Biochemist: The target is a Phage-Barnase-EndoU-ColicinE5/D-RelE like nuclease 3 domain-containing protein from the DPANN group, or possibly one domain of it: MGIIFEVIDKINRKIHLSMERWSHIRQHHPNVEYSEEVRETLLHPDKIIMDEREGVENCFKYFKHKNQKSRFLKVVVRFLNTNGFVLSAHFVRDIR

The starting binder is a 112-residue nanobody: EVQLVESGGGLVQAGGSLRLSCVASGITIRNAWMAWYRQPPGNERDWVATIYKSIINYADSVKGRFTVSRDNAKNTLYLQMNSLEPEDTATYYCWDYGRNIWGQGTLVTVSS

Here is the predicted structure of the unmutated complex.
């Protein structure tokens, strides 16, 4: 299955966004217009919150120029050791 | 309150060894993604190593020479540096990645 991107985060963990997951994001959250918004959030998060699900992290980044009220992109990542993949992404108003 | 405090830096000749410590207070590092970074003079911070539980990864430039370990009872992260080279000269930082907390750094100078 195809890969939109693969990045290395600041503690040297590999994270990929698959074409399948990107299609899911686009279908359910069309205001996530560019996969680069997801990529930038993984590389330069404003905040990371560990999810209650084991191995899941929520990465947040503010996008000040979005023409909408919900401007924090929440990117949900599932890790197995140092390898992760994007589960979902959508905009929220606050970091929770 | 919440702090990471590095120590153990100093002046050492090439080929020598140093052991850095990073003592955490106000937080428990047992289940944290922890990292060592270094900043050579006039340069950006470079990733050195990551530790999470039993998972440890190293930058290629230090693999085989540096060893990371953690003492959970002392809430302390260590960096054992062997076979030091002048290129290892830098301020070394520990980092709690999930909480985004940095230590103040400890200077390591390796002379030829």
């Amino acid at each position: 299955m195809g890969i939109i991107f693969e990045v290395i985060d600041k503690i040297n963990r590999k994270i990929h966004l698959s074409m399948e997951r990107w299609s899911h994001i686009r279908q359910h959250h069309p205001n996530v217009e560019y996969s680069e918004e997801v990529r930038e959030t993984l590389l330069h998060p404003d905040k990371i919150i560990m999810d209650e699900r084991e191995g899941v992290e929520n990465c947040f980044k503010y996008f000040k120029h979005k023409n909408q009220k919900s401007r924090f992109l929440k990117v949900v990542v599932r890790f197995l050791n140092t390898n992760g993949f994007v589960l979902s992404a959508h905009f929220v108003r606050d970091i929770r | 309150e919440v702090q990471l405090v590095e120590s153990g830096g100093g002046l050492v000749q090439a080929g020598g060894s140093l052991r850095l410590s990073c003592v955490a207070s106000g937080i428990t590092i047992r289940n944290a993604w922890m990292a060592w970074y270094r900043q050579p003079p006039g340069n950006e911070r470079d990733w050195v190593a990551t530790i999470y539980k039993s998972i440890i990864n190293y930058a290629d430039s230090v693999k085989g020479r540096f060893t990371v370990s953690r003492d959970n009872a002392k809430n302390t992260l260590y960096l054992q540096m062997n076979s030091l080279e002048p290129e290892d000269t830098a301020t070394y930082y520990c980092w709690d990645y999930g909480r985004n907390i940095w230590g103040q750094g400890t200077l390591v100078t390796v002379s030829s």

Where does it sit?

Structural biologist: Around the target loop carrying K10 and I11. Binder residues W33, W47, T50, W95 and Y97 all lie against I11, while Y37 and T50 hydrogen-bond to the target backbone at K10 and I11, respectively. Binder I55 reaches N81 in another target loop. Numbering is sequential along each chain, with no antibody scheme. Every structure and binding outcome here is computed rather than measured.

Biochemist: What does the binder swap Y52K do in CDR2?

Structural biologist: It is predicted to improve binding, and this mutant becomes the parent sequence, the basis for further swaps and comparisons. Neither tyrosine nor lysine keeps a steady contact with the target, so the contacts don't explain the gain.

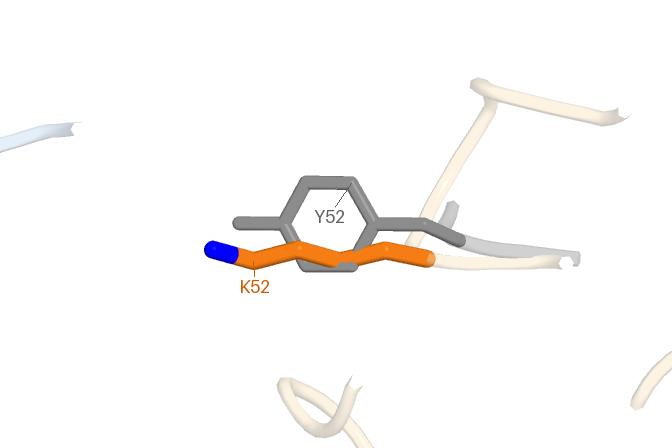
Binder swap Y52K, with the old side chain gray and the new one orange; target residues, blue in close-ups, are too distant to be drawn. Throughout, dashed lines are the polar contacts of just the one model drawn; some don't hold up in repeat predictions, and the text doesn't count them.

Biochemist: And N57D, also in CDR2?

Structural biologist: That is predicted to be strongly deleterious. N57 only grazes target N12, yet with aspartate the nanobody has no reliable placement. A negative charge may be costly where the interface partly shields it from water. The parent sequence keeps N57.

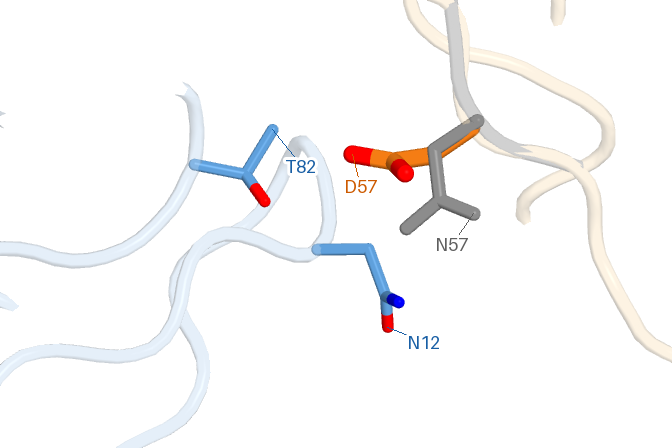
N57D laid onto the earlier pose, with target N12 and T82.

Biochemist: How does Y97R fare in CDR3?

Structural biologist: It is predicted to impair binding severely. Y97 rests against target I11 and I48, whereas the arginine mutant finds no convincing pose. A flexible, charged side chain probably covers those isoleucines less well than a flat ring.

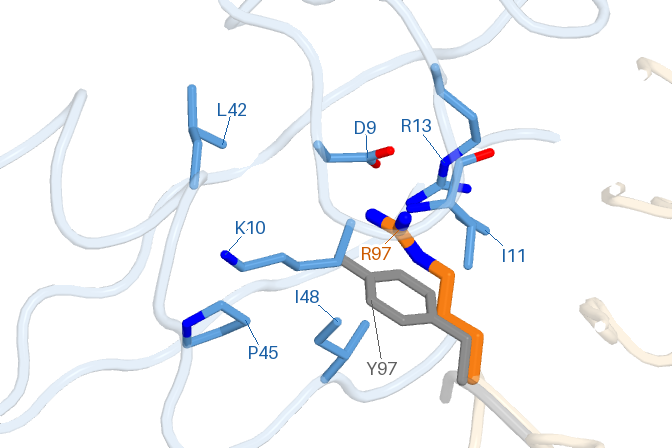
Y97R laid onto the earlier pose, with target residues including I11, R13 and I48.

Biochemist: What about W33Q in CDR1?

Structural biologist: The prediction is strongly deleterious. In the parent sequence, W33 lies against target I11, R13 and T82 and hydrogen-bonds to E57. With glutamine, the pose becomes uncertain. Its amide can donate a hydrogen bond too, so the likely loss is the broad indole surface.

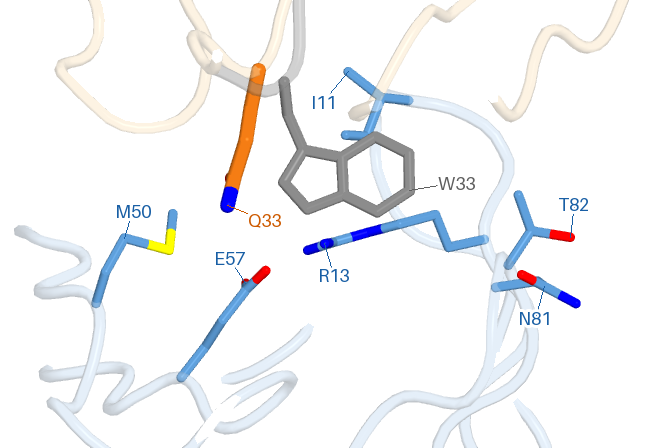
W33Q laid onto the earlier pose, with target residues including I11, R13, E57 and T82.

Biochemist: W95Y exchanges one aromatic residue for another in CDR3. What happens?

Structural biologist: Binding is predicted to be greatly impaired. W95 contacts target K10 and I11, and the tyrosine mutant cannot be placed with confidence. Tryptophan's larger ring system may be needed to span the lysine's hydrocarbon stem and the neighbouring isoleucine.

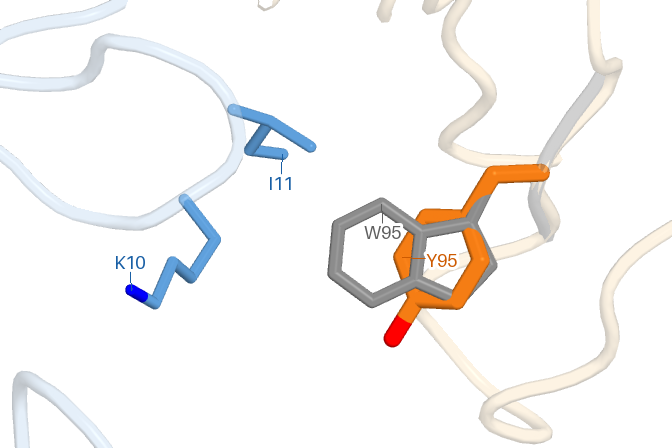
W95Y laid onto the earlier pose, with target K10 and I11.

Biochemist: And T50R in CDR2?

Structural biologist: This swap is predicted to be highly deleterious. T50 both touches target I11 and hydrogen-bonds to its backbone, but no dependable pose emerges with arginine. A long, charged side chain probably cannot fit where compact threonine does both jobs.

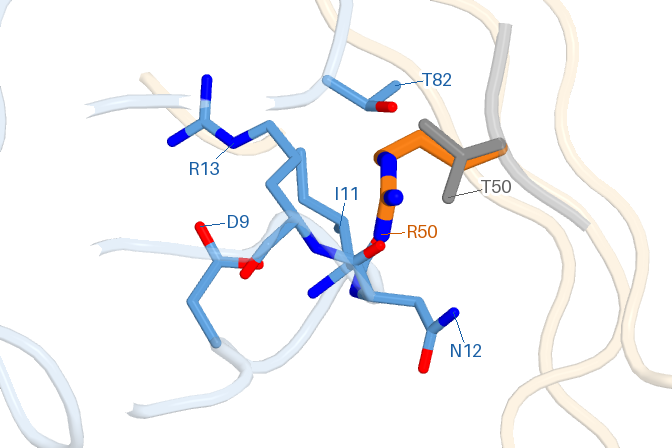
T50R laid onto the earlier pose, with target residues including I11, N12 and R13.

Biochemist: What does N57I do?

Structural biologist: It is predicted to be beneficial. Where asparagine only skims target N12, isoleucine settles against both N12 and T82. Even polar residues offer carbon surface, such as threonine's methyl group, and a nonpolar side chain seems to use it better than asparagine or aspartate. N57I joins Y52K in the parent sequence.

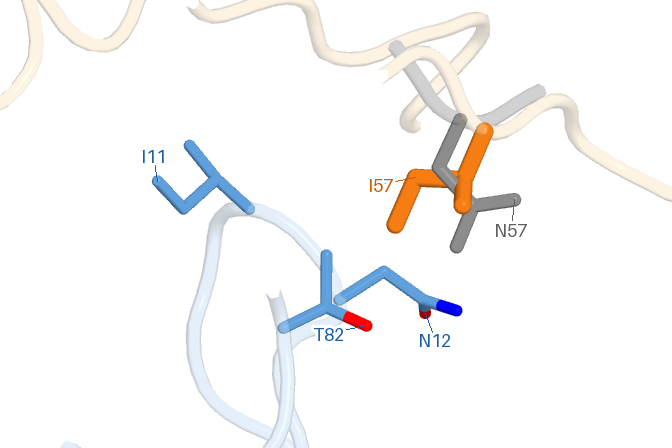
N57I with target I11, N12 and T82.

Biochemist: On that background, how does Y97T compare?

Structural biologist: It is predicted to impair binding sharply. Tyrosine's contacts with target I11 and I48 give way to an uncertain pose. Threonine retains a hydroxyl, but is probably too short to bridge those isoleucines.

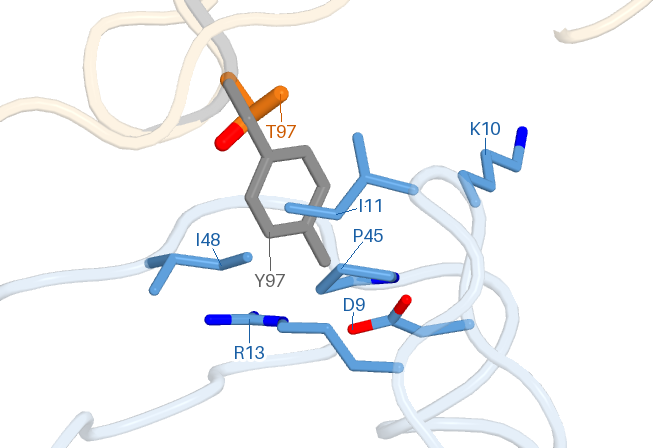
Y97T with target residues including I11, P45 and I48.

Biochemist: What about I55L in CDR2?

Structural biologist: That is predicted to be neutral. Isoleucine leans on target N81, and leucine touches both N81 and T82. The two similarly sized hydrophobic residues appear interchangeable, and the added contact brings no clear gain. The parent sequence retains I55.

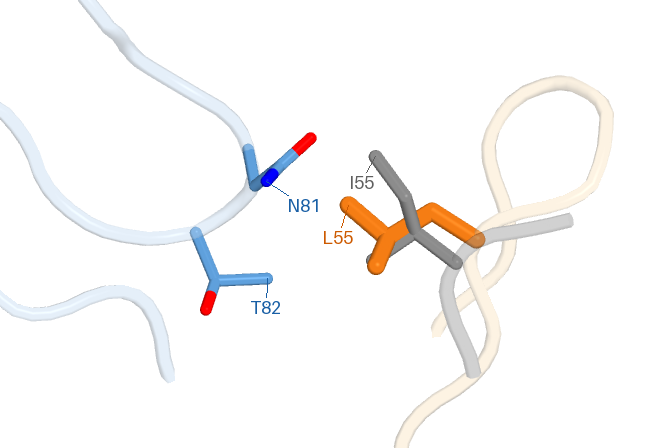
I55L with target N81 and T82.

Biochemist: And I55N, which puts an amide there?

Structural biologist: A strongly deleterious effect is predicted. I55 sits against target N81, but the asparagine mutant has no trustworthy placement. Although two amides could hydrogen-bond in principle, this contact seems to depend on nonpolar bulk.

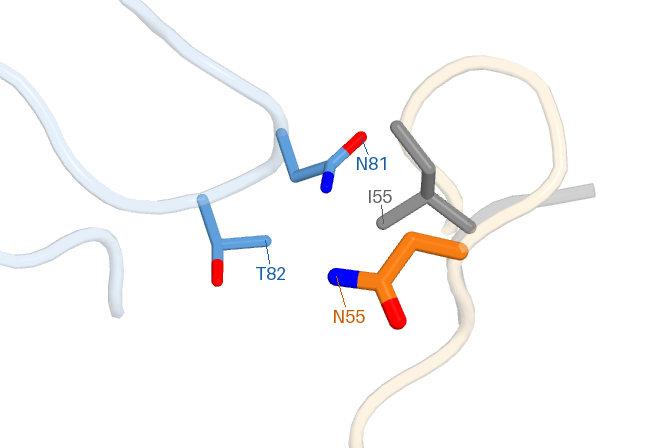
I55N laid onto the earlier pose, with target N81 and T82.

Biochemist: Back in CDR3, what does Y97V do?

Structural biologist: Valine is predicted to impair binding severely. The parent's ring covers target I11 and I48, while the mutant's pose is unresolved. Valine is hydrophobic, so that property alone appears insufficient without tyrosine's reach or shape.

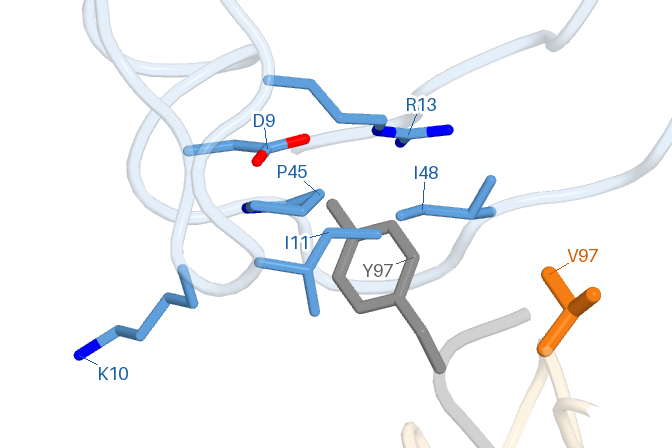
Y97V with target residues including I11, R13 and I48.

Biochemist: And Y97I, one carbon larger than valine?

Structural biologist: It too is predicted to be strongly deleterious. No reliable arrangement replaces tyrosine's contacts with target I11 and I48. A branched aliphatic chain apparently cannot stand in for the long, flat aromatic group.

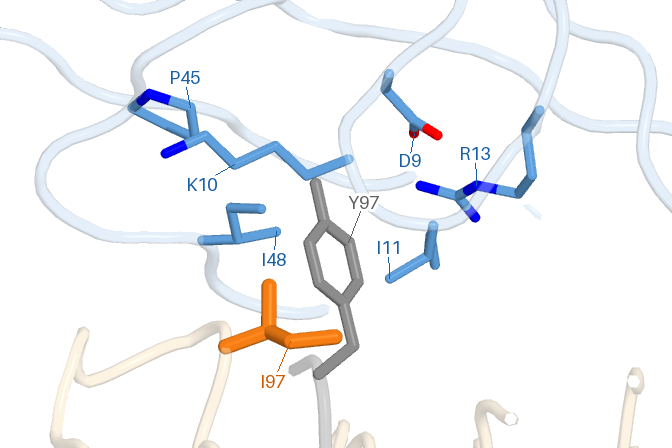
Y97I with target residues including I11, P45 and I48.

Biochemist: How about Y97S?

Structural biologist: Binding is predicted to be heavily impaired. With serine in place of the ring against target I11 and I48, the complex is poorly defined. Such a small polar residue would probably leave that hydrophobic surface uncovered.

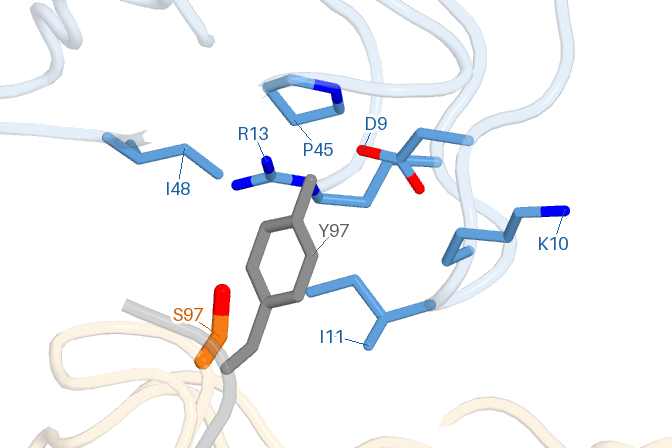
Y97S laid onto the earlier pose, with target residues including I11 and I48.

Biochemist: What does a negative charge do there, in Y97E?

Structural biologist: It is predicted to be highly deleterious, so Y97 stays. The mutant lacks a credible pose, even though target R13 is nearby as a possible salt-bridge partner. Losing the ring and bringing a carboxylate beside target I11 and I48 likely outweighs any attraction.

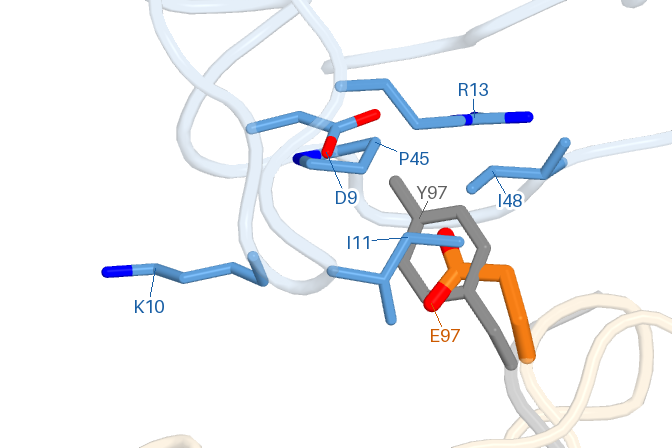
Y97E laid onto the earlier pose, with target residues including I11, R13 and I48.

Biochemist: And glutamate in CDR2, as I55E?

Structural biologist: This mutant is predicted to impair binding greatly. Isoleucine's contact with target N81 is replaced by an uncertain placement of the whole binder. Glutamate is costly to strip of water, which fits the apparent preference for nonpolar residues here.

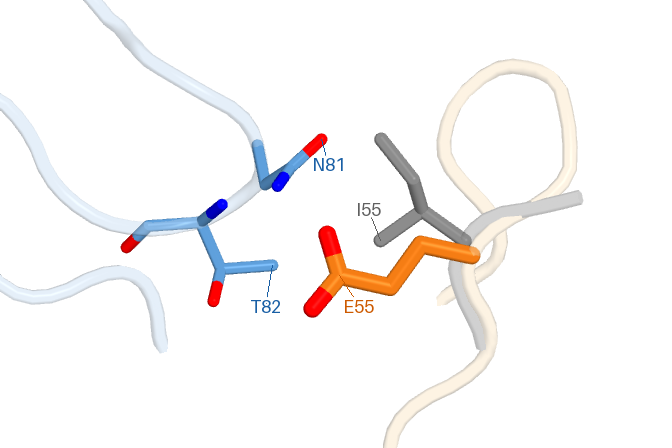
I55E laid onto the earlier pose, with target N81 and T82.

Biochemist: What happens with I55T?

Structural biologist: The swap is predicted to be strongly deleterious. I55 meets target N81, whereas T55 makes no lasting contact with the target. Threonine branches like isoleucine but is shorter and more polar, suggesting that hydrophobic reach matters more than branching. The parent sequence is unchanged.

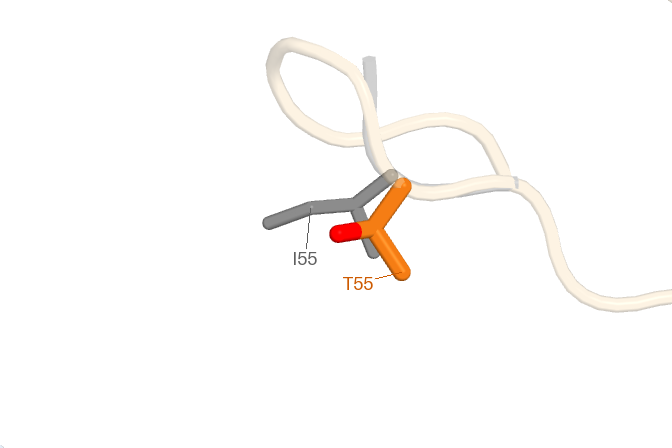
I55T with the old binder laid onto the new pose and no target residue near enough to draw.

Biochemist: How does G98V fare in CDR3?

Structural biologist: It is predicted to improve binding. Glycine hardly reaches target I48 and M50, while valine nestles against both. Its methyl groups plausibly cover a hydrophobic patch that glycine leaves open. G98V enters the parent sequence.

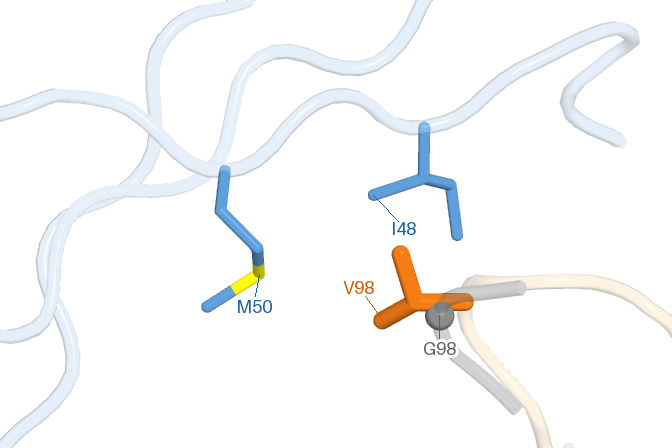
G98V with target I48 and M50.

Biochemist: And V98T from there?

Structural biologist: That is predicted to be deleterious, so V98 stays. Threonine keeps the contact with target M50 but loses I48. It has nearly valine's shape with a hydroxyl replacing a methyl, which suggests that this patch rewards nonpolar character.

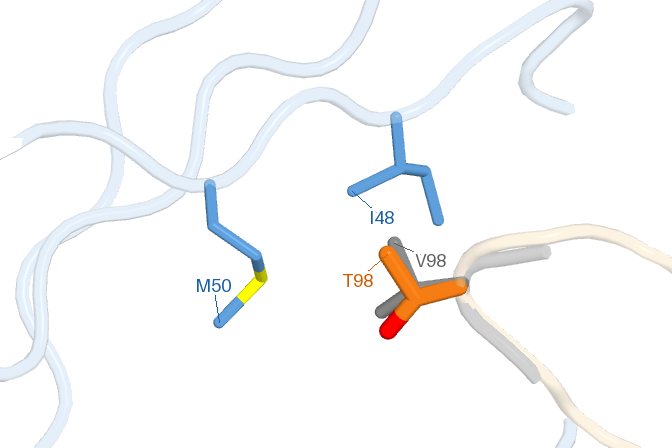
V98T with target I48 and M50.

Biochemist: Which design comes out best overall?

Structural biologist: The one carrying Y52K, N57I and G98V. Together they are predicted to improve binding greatly over the start, and the interface is modelled with confidence. Its sequence is: EVQLVESGGGLVQAGGSLRLSCVASGITIRNAWMAWYRQPPGNERDWVATIKKSIIIYADSVKGRFTVSRDNAKNTLYLQMNSLEPEDTATYYCWDYVRNIWGQGTLVTVSS

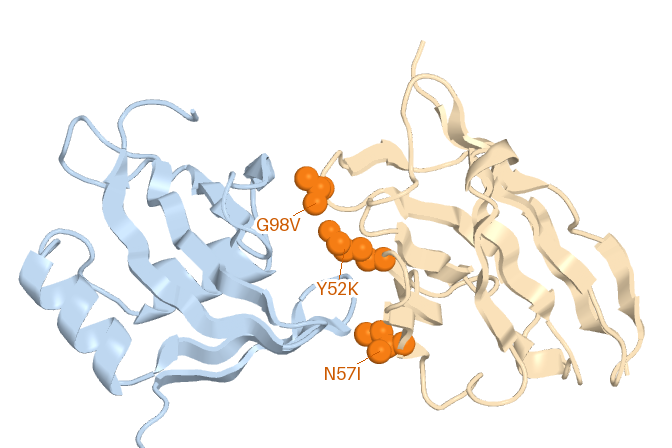
The final complex, with the target pale blue, the binder pale orange and the side chains changed by Y52K, N57I and G98V as orange spheres.

Biochemist: So what does this target want from a binder?

Structural biologist: The predictions favor large aromatic side chains around target I11: tryptophan at binder positions 33 and 95, and tyrosine at 97, reaching across to target I48. Compact T50 supplies a hydrogen bond to the target backbone. Binder Y37 and W47 also contact this region, though no swap tests them.

Around that core, they favor aliphatic binder residues: isoleucine or leucine at 55 against target N81, isoleucine at 57 against N12 and T82, and valine at 98 against I48 and M50. Lysine is preferred to tyrosine at binder position 52, with no evident structural reason.

They disfavor smaller or nonaromatic replacements at binder positions 33, 95 and 97, arginine at 50, aspartate at 57, and polar side chains at 55 or 98.